Researcher: What is the target, and where does the binder sit?

Modeller: It is an adaptin-like N-terminal domain protein from the Pentapetalae, a group of flowering plants. The site is a mostly helical surface mixing hydrophobic and charged side chains. Every structure and binding outcome here is a prediction from a modelled interface, not a measurement.

Researcher: The target sequence is: MAPPAQTHRSPSPSQPSGKGEVSDLKMQLRQLAGSRAPGTDDAKRELFKKVISCMTIGIDVSSVFSEMVMCSATSDIVLKKMCYLYVGNYAKHNPDLALLTINFLQRDCKDEDPMIRGLALRSLCSLRVTNLVEYLVGPLGSGLKDSNGYVRTVASIGVLKLYHISASTCMDADFPATLKHLMLNDRDAQMDLENKEFEEEESQLITY

The starting design, a 68-residue minibinder, is: SKERFVEALVAFLRQEGVSPETADRVRENARRLLATGDPAYLDEIDSIVPPAHSVVVIAVLFLARKAN

Folding the sequences together gives this model.
């Protein structure tokens, strides 16, 4: 006899409606953050899905911020992507979390994996925290000179986003000159945009 | 596509108060830059666009080059 509620339902039976559900997620995330057992990343993905689901329907899951960040210290890009979505959501309205999010993403902008560097830089530039724009200059400058064409493309889009927030910051960093150099000399970048997943999101950026 | 980026750039410049005549010159030079890679077209664009918009123009053209 199988418990019927486990086989099917939308997130509804899991309607994490209360503090107990978030508290349970926090405890489980904390336990996984300390684990090196095989399958730990798969278990983290399931918990991250629950956290994102709670967040999407308006349940306050800000209390698991530290656990989400600790659990994302892995090479699993799916976990990184879900973590960046989570932290970015809370950074927009919470100044303390905004600074912590910036520090976390700046670290990942230096990751060994260029897909992680690019994703972190993209997430960092999407925060729109206008009083913290000085923290974007270093990561953008490094990103424009990154060895990987995807990261250079992300950095170029990030400079455009920064320009809409603070044109003077871009001019002081001499980003126009760096971009002009890339425009004329960056031969590898053409192949990176054939990734349709990336191209469709970025083509709309100009109109906002 | 490259053309979408060019038209978005032109629309941006028009929103920022650039004359229709200047916006048309940017469109034509952008198309030729993207078709040929000749830096003279970028120099022409840079010379006619207000300096305040230089970052947007160059960034958008770089992205347009990468499109497709």
């Amino acid at each position: 006899m199988a418990p019927p509620a486990q086989t099917h339902r939308s997130p509804s039976p899991s309607q994490p409606s209360g503090k107990g559900e978030v508290s349970d997620l926090k405890m489980q995330l904390r336990q996984l953050a300390g684990s090196r057992a095989p399958g730990t990343d798969d278990a983290k993905r399931e918990l991250f899905k629950k956290v994102i689901s709670c967040m999407t329907i308006g349940i306050d899951v800000s209390s698991v911020f530290s656990e989400m960040v600790m659990c994302s210290a892995t090479s699993d890009i799916v976990l990184k992507k879900m973590c960046y979505l989570y932290v970015g959501n809370y950074a927009k309205h919470n100044p303390d979390l905004a600074l912590l999010t910036i520090n976390f993403l700046q670290r990942d902008c230096k990751d060994e994996d260029p897909m992680i560097r690019g994703l972190a830089l993209r997430s960092l530039c999407s925060l729109r925290v206008t009083n913290l724009v000085e923290y974007l200059v270093g990561p953008l400058g490094s990103g424009l000179k990154d060895s990987n064409g995807y990261v250079r493309t992300v950095a170029s889009i990030g400079v455009l986003k920064l320009y809409h927030i603070s044109a003077s910051t871009c001019m002081d960093a001499d980003f126009p000159a760096t971009l002009k150099h890339l425009m004329l000399n960056d031969r590898d970048a053409q192949m990176d945009l054939e990734n349709k997943e990336f191209e469709e999101e970025e083509s709309q950026l100009i109109t906002y | 596509s490259k053309e979408r980026f060019v038209e978005a750039l032109v629309a941006f410049l028009r929103q920022e108060g650039v004359s229709p005549e200047t916006a048309d010159r940017v469109r034509e030079n952008a198309r030729r830059l993207l078709a040929t890679g000749d830096p003279a077209y970028l120099d022409e664009i840079d010379s006619i666009v207000p300096p305040a918009h230089s970052v947007v123009v160059i960034a958008v053209l770089f992205l347009a080059r990468k499109a497709n």

Would F62R/N68L likely compromise its hold?

Modeller: Yes, the predicted hold weakens, so the start remains the working design. Binder Phe62, in helix 4, lies against target Ser156, Leu182, Met183 and Asp186, while terminal Asn68 has no lasting contact. The variant finds no reliable placement. Arginine may suit that partly hydrophobic patch poorly, though the mutations aren't separated.

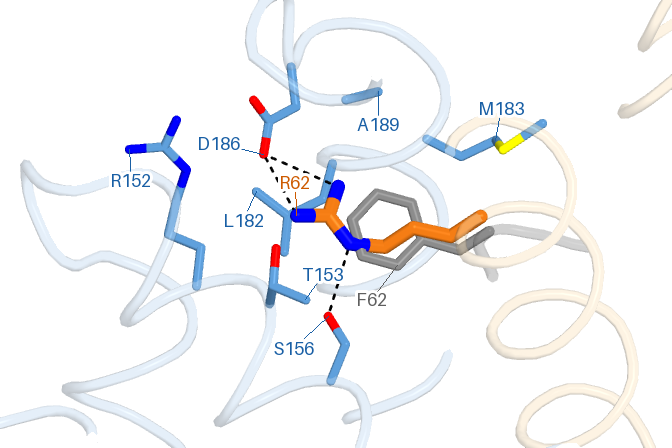
F62R near target Ser156, Leu182, Met183 and Asp186, with the old side chain gray, the new one orange and target residues blue. Only one of the repeated predictions is pictured each time, with dashes for its possible hydrogen bonds; the discussion ignores those that don't recur across predictions.

Researcher: Does S1Q/F62Y bind more tightly or more loosely?

Modeller: Far more tightly in the prediction, and it becomes the working design. Binder Tyr62 keeps phenylalanine's packing and adds hydrogen bonds to target Arg152 and Asp186; binder Lys66 also gains target Met191. Binder position 1 has no steady contact either way, so the new hydroxyl is the likelier cause.

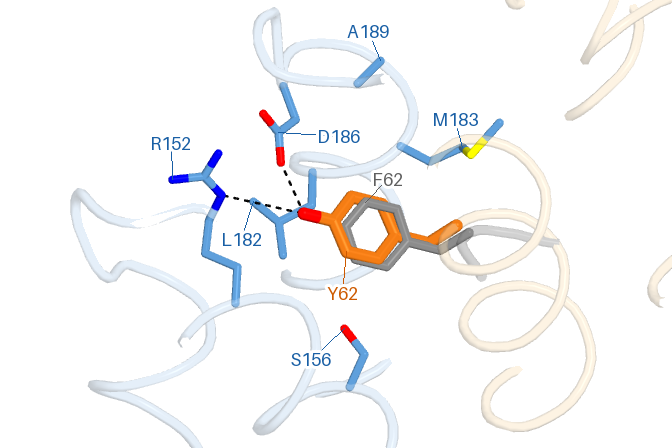
F62Y with target Arg152, Leu182, Met183 and Asp186.

Researcher: Weaker or stronger with A59I/Y62N?

Modeller: Much weaker, as modelled, with no dependable pose, so both are dropped. Binder Ala59 fits against target Leu160 and Leu179, where isoleucine may be too bulky. Asparagine at 62 offers hydrogen bonding but lacks the ring's reach and packing surface. Either could be responsible.

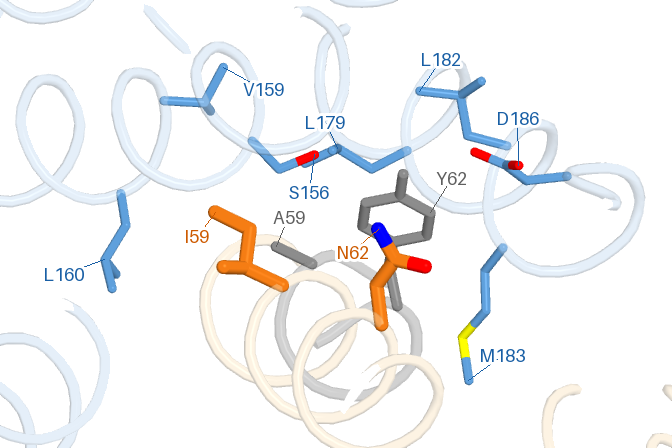
A59I/Y62N with target Leu160, Leu179, Met183 and Asp186.

Researcher: Would N68Y loosen the grip?

Modeller: Probably, so asparagine stays. At the binder's tip, Asn68 only grazes target Gln190, and tyrosine finds no steady partner. So small a contact change doesn't explain the loss.

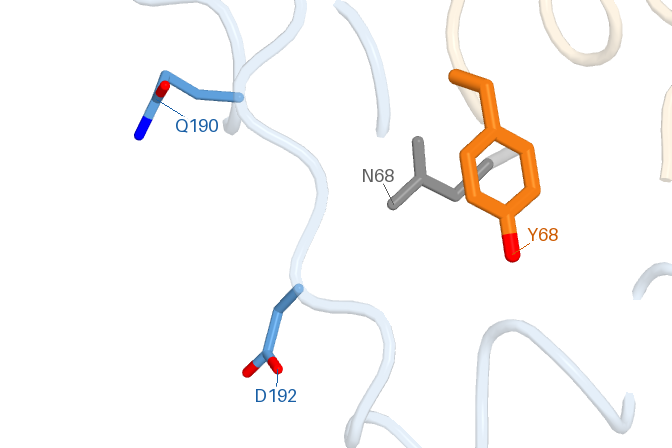
N68Y near target Gln190 and Asp192.

Researcher: Is L61G tighter or looser than the working design?

Modeller: Far looser, by prediction, and it is discarded. Binder Leu61 rests on target Met183; with glycine, the complex has no convincing arrangement. Glycine removes that side chain and favors helices poorly, so it may also unsettle helix 4.

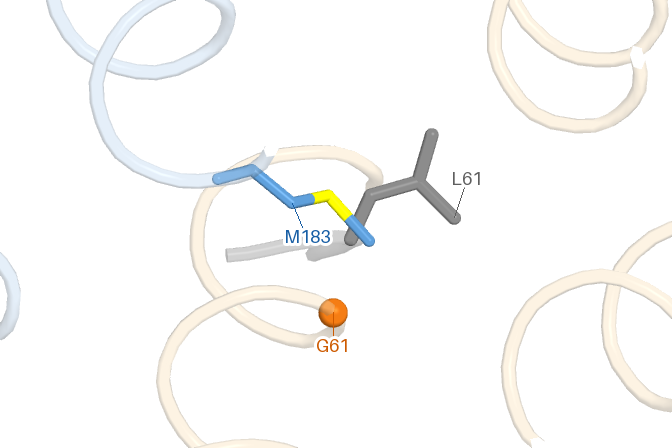
L61G beside target Met183.

Researcher: Weaker or stronger with P51A/L61A?

Modeller: Predicted binding is much weaker, so neither is kept. Binder Ala61 still touches target Met183, while position 51 loses proline's faint contact with target Met171. Binder Val60 gains target Leu205, but binder Arg65 and Lys66 lose hydrogen bonds to the target backbone at Asp186 and Asp188, respectively. Together with the glycine result, this suggests leucine's bulk helps seat helix 4, though P51A may contribute.

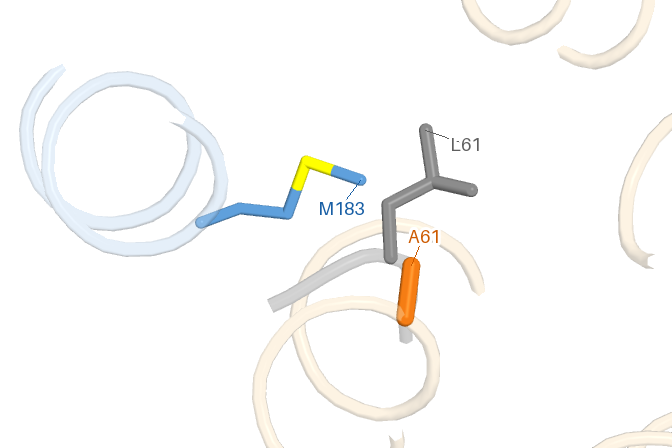
L61A beside target Met183.

Researcher: Would D43E/Y62F compromise the hold?

Modeller: Likely, and severely, so the working design stands. In binder helix 3, Glu43 preserves aspartate's salt bridge to target Lys180, although binder Leu42 loses its contact with that lysine. Binder Phe62 packs as tyrosine does but cannot hydrogen-bond to target Arg152 and Asp186. The missing hydroxyl plausibly matters, and the longer acid may too.

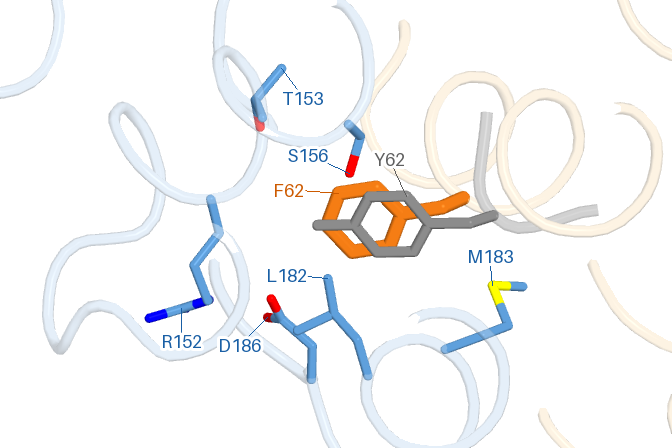
Y62F with target Arg152, Leu182, Met183 and Asp186.

Researcher: Does K2N/R65Q bind more tightly or more loosely?

Modeller: More loosely in the model, so both are set aside. Binder position 2 has no steady contact before or after. Binder Gln65, like arginine, packs against target Met183 and hydrogen-bonds to the backbone of Met183 and Asp186. Each mutation removes a positive charge, but the contacts leave the decline unexplained.

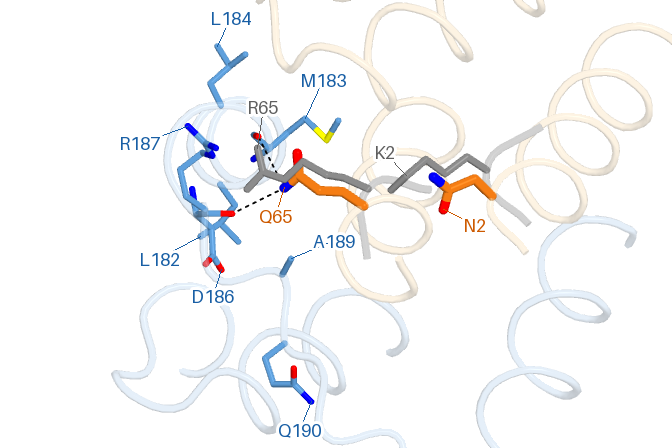
K2N/R65Q, with target Met183, Leu184 and Asp186.

Researcher: Weaker or stronger with D46T/L63A?

Modeller: Far weaker, as computed, with no trustworthy pose, and neither carries forward. Threonine cannot form binder Asp46's salt bridge to target Lys180, and alanine probably falls short of target Ile157, which binder Leu63 covers. This step can't apportion the damage.

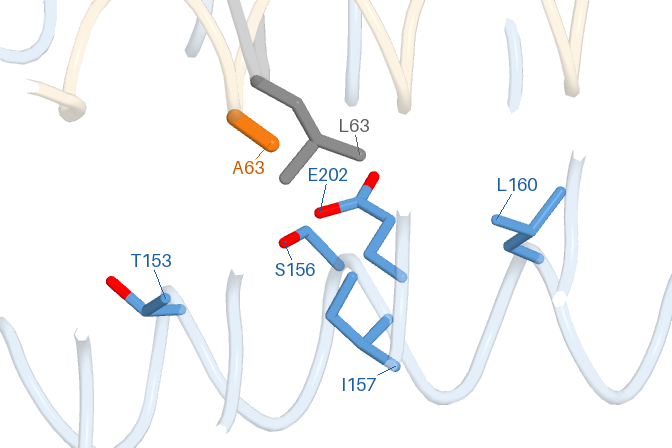
L63A with target Thr153, Ser156 and Ile157.

Researcher: Would D46L/Y62F weaken the hold?

Modeller: It probably would, so the pair is dropped. Binder Leu46 trades the salt bridge for packing on target Lys180, and binder Phe62 again lacks tyrosine's hydrogen bonds. Binder Ala59 also loses target Leu160, and binder Arg65 comes close to the like-charged target Arg187. Both Y62F variants point toward a useful hydroxyl, without isolating it.

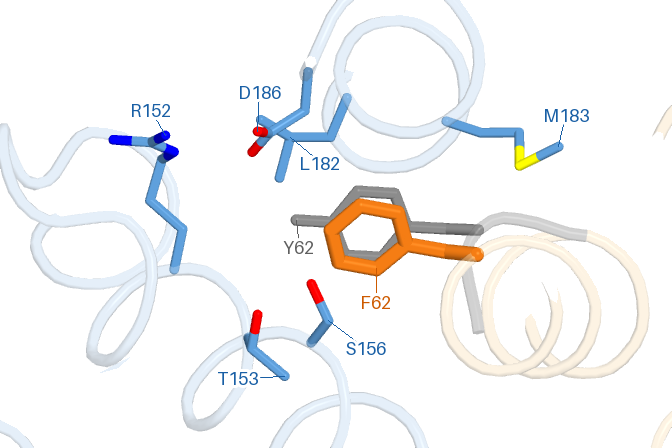
Y62F among target Arg152, Ser156, Met183 and Asp186.

Researcher: Is A11R/D46L tighter or looser?

Modeller: Tighter, by prediction, and it is the new working design. Binder Leu46 again replaces the salt bridge with packing, presumably along the hydrocarbon stem of target Lys180. In binder helix 1, Arg11 brushes target Thr207 where alanine had no steady partner, and Phe5 gains target Phe198. Binder Lys66 loses its contacts with target Asp188 and Met191. Neither mutation earns sole credit, but the salt bridge from position 46 looks dispensable.

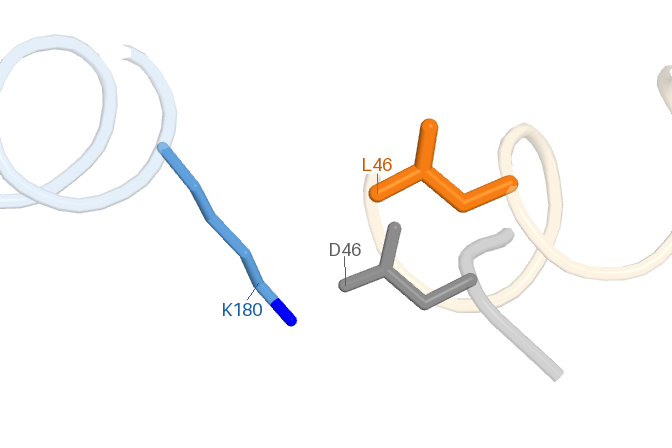
D46L beside target Lys180.

Researcher: Weaker or stronger with L63P?

Modeller: Much weaker in the prediction, so leucine stays. Binder Leu63 now lies against target Ile157, Phe198 and Glu202; with proline, no credible pose emerges. Proline has less reach and lacks the backbone hydrogen a helix needs, so it probably distorts helix 4 as well as losing packing.

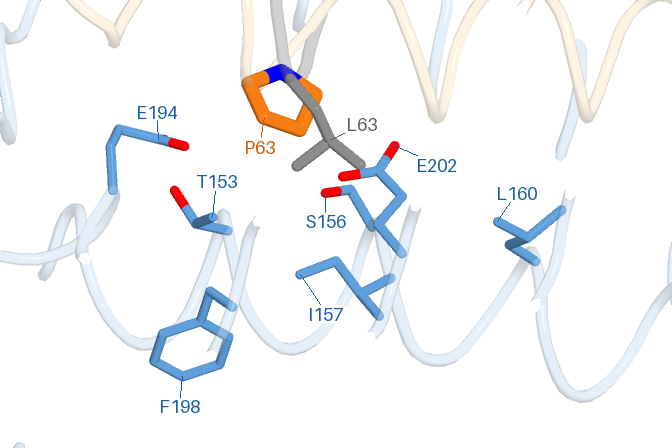
L63P with target Ile157, Phe198 and Glu202.

Researcher: Would F12Y compromise the hold?

Modeller: Likely yes, and it isn't kept. Binder Phe12, in helix 1, just skims target Ile206, while tyrosine has no steady contact. Binder Lys66 regains target Met191, but binder Ala59 loses target Leu179. With no target partner for the hydroxyl, the cost may come from shifted packing within the binder.

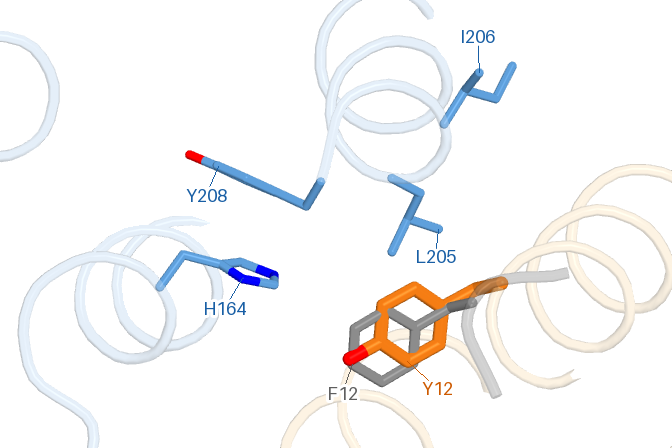
F12Y near target His164, Leu205 and Ile206.

Researcher: Does F12Y/L42Y bind more tightly or more loosely?

Modeller: Far more loosely, as modelled, so both go. Binder Tyr12 now grazes target Tyr163 and His164. Binder Tyr42 keeps leucine's contacts with target Lys180, Met183 and Leu184, yet binder Pro39 loses Leu184, Asp43 loses its salt bridge to Lys180, and Ala59 again loses target Leu179. The drop exceeds that for F12Y alone, suggesting the larger ring at 42 displaces helix 3.

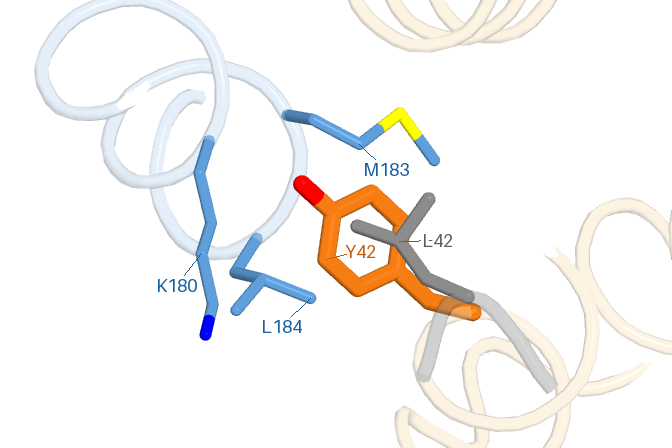
L42Y with target Lys180, Met183 and Leu184.

Researcher: Weaker or stronger with I58L?

Modeller: Stronger, the model predicts, and it joins the working design. Both side chains pack from binder helix 4 against target Pro176, Leu179 and Lys180, so the contacts alone don't explain the gain. Leucine branches farther from the backbone and favors helices more, which may improve the fit.

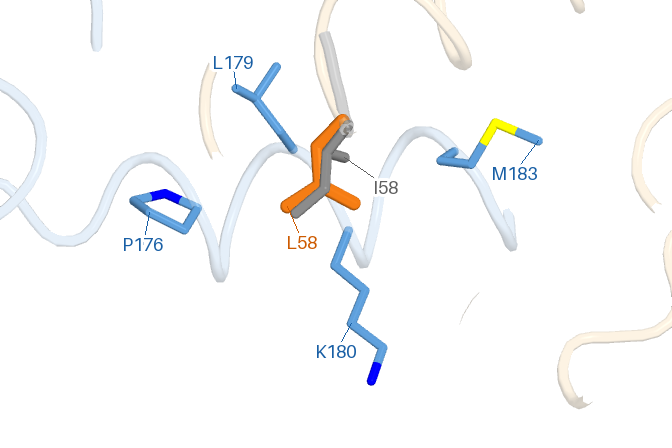
I58L with target Pro176, Leu179 and Lys180.

Researcher: Which design is best overall?

Modeller: The one carrying S1Q/A11R/D46L/I58L/F62Y, with a confidently modelled interface and far better predicted binding than the start.

Its sequence is: QKERFVEALVRFLRQEGVSPETADRVRENARRLLATGDPAYLDEILSIVPPAHSVVVLAVLYLARKAN

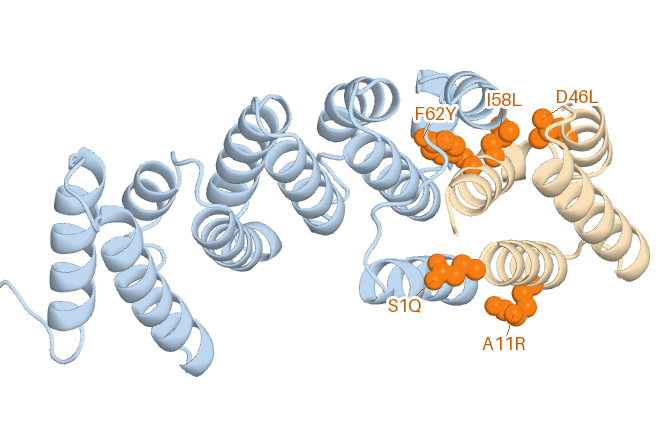
The final complex, with the target pale blue, the binder pale orange and side chains that differ from the start as orange spheres.

Researcher: What does this target want from a binder?

Modeller: The predictions favor an intact helix 4 laying hydrophobic side chains along the site. On the binder, that means leucine at 58 against target Pro176 and Leu179, probably a small residue at 59 against target Leu160, leucine at 63 against target Ile157, and leucine retained at 61. Tyrosine is preferred at binder position 62, packing on target Leu182 and Met183 while hydrogen-bonding to Asp186. Binder Arg65 adds bonds to the neighboring target backbone.

From helix 3, the favored arrangement surrounds target Lys180 with binder Leu42, Leu46 and a salt bridge from Asp43. Binder helix 1 adds Phe5 against target Phe198 and Arg11 against target Ile206.

The predictions argue against glycine at binder position 61, proline at 63 and tyrosine at 12, 42 or 68. Shrinking 61 or 63 to alanine, or giving up the ring at 62, also looks unfavorable, though those mutations appear only in pairs.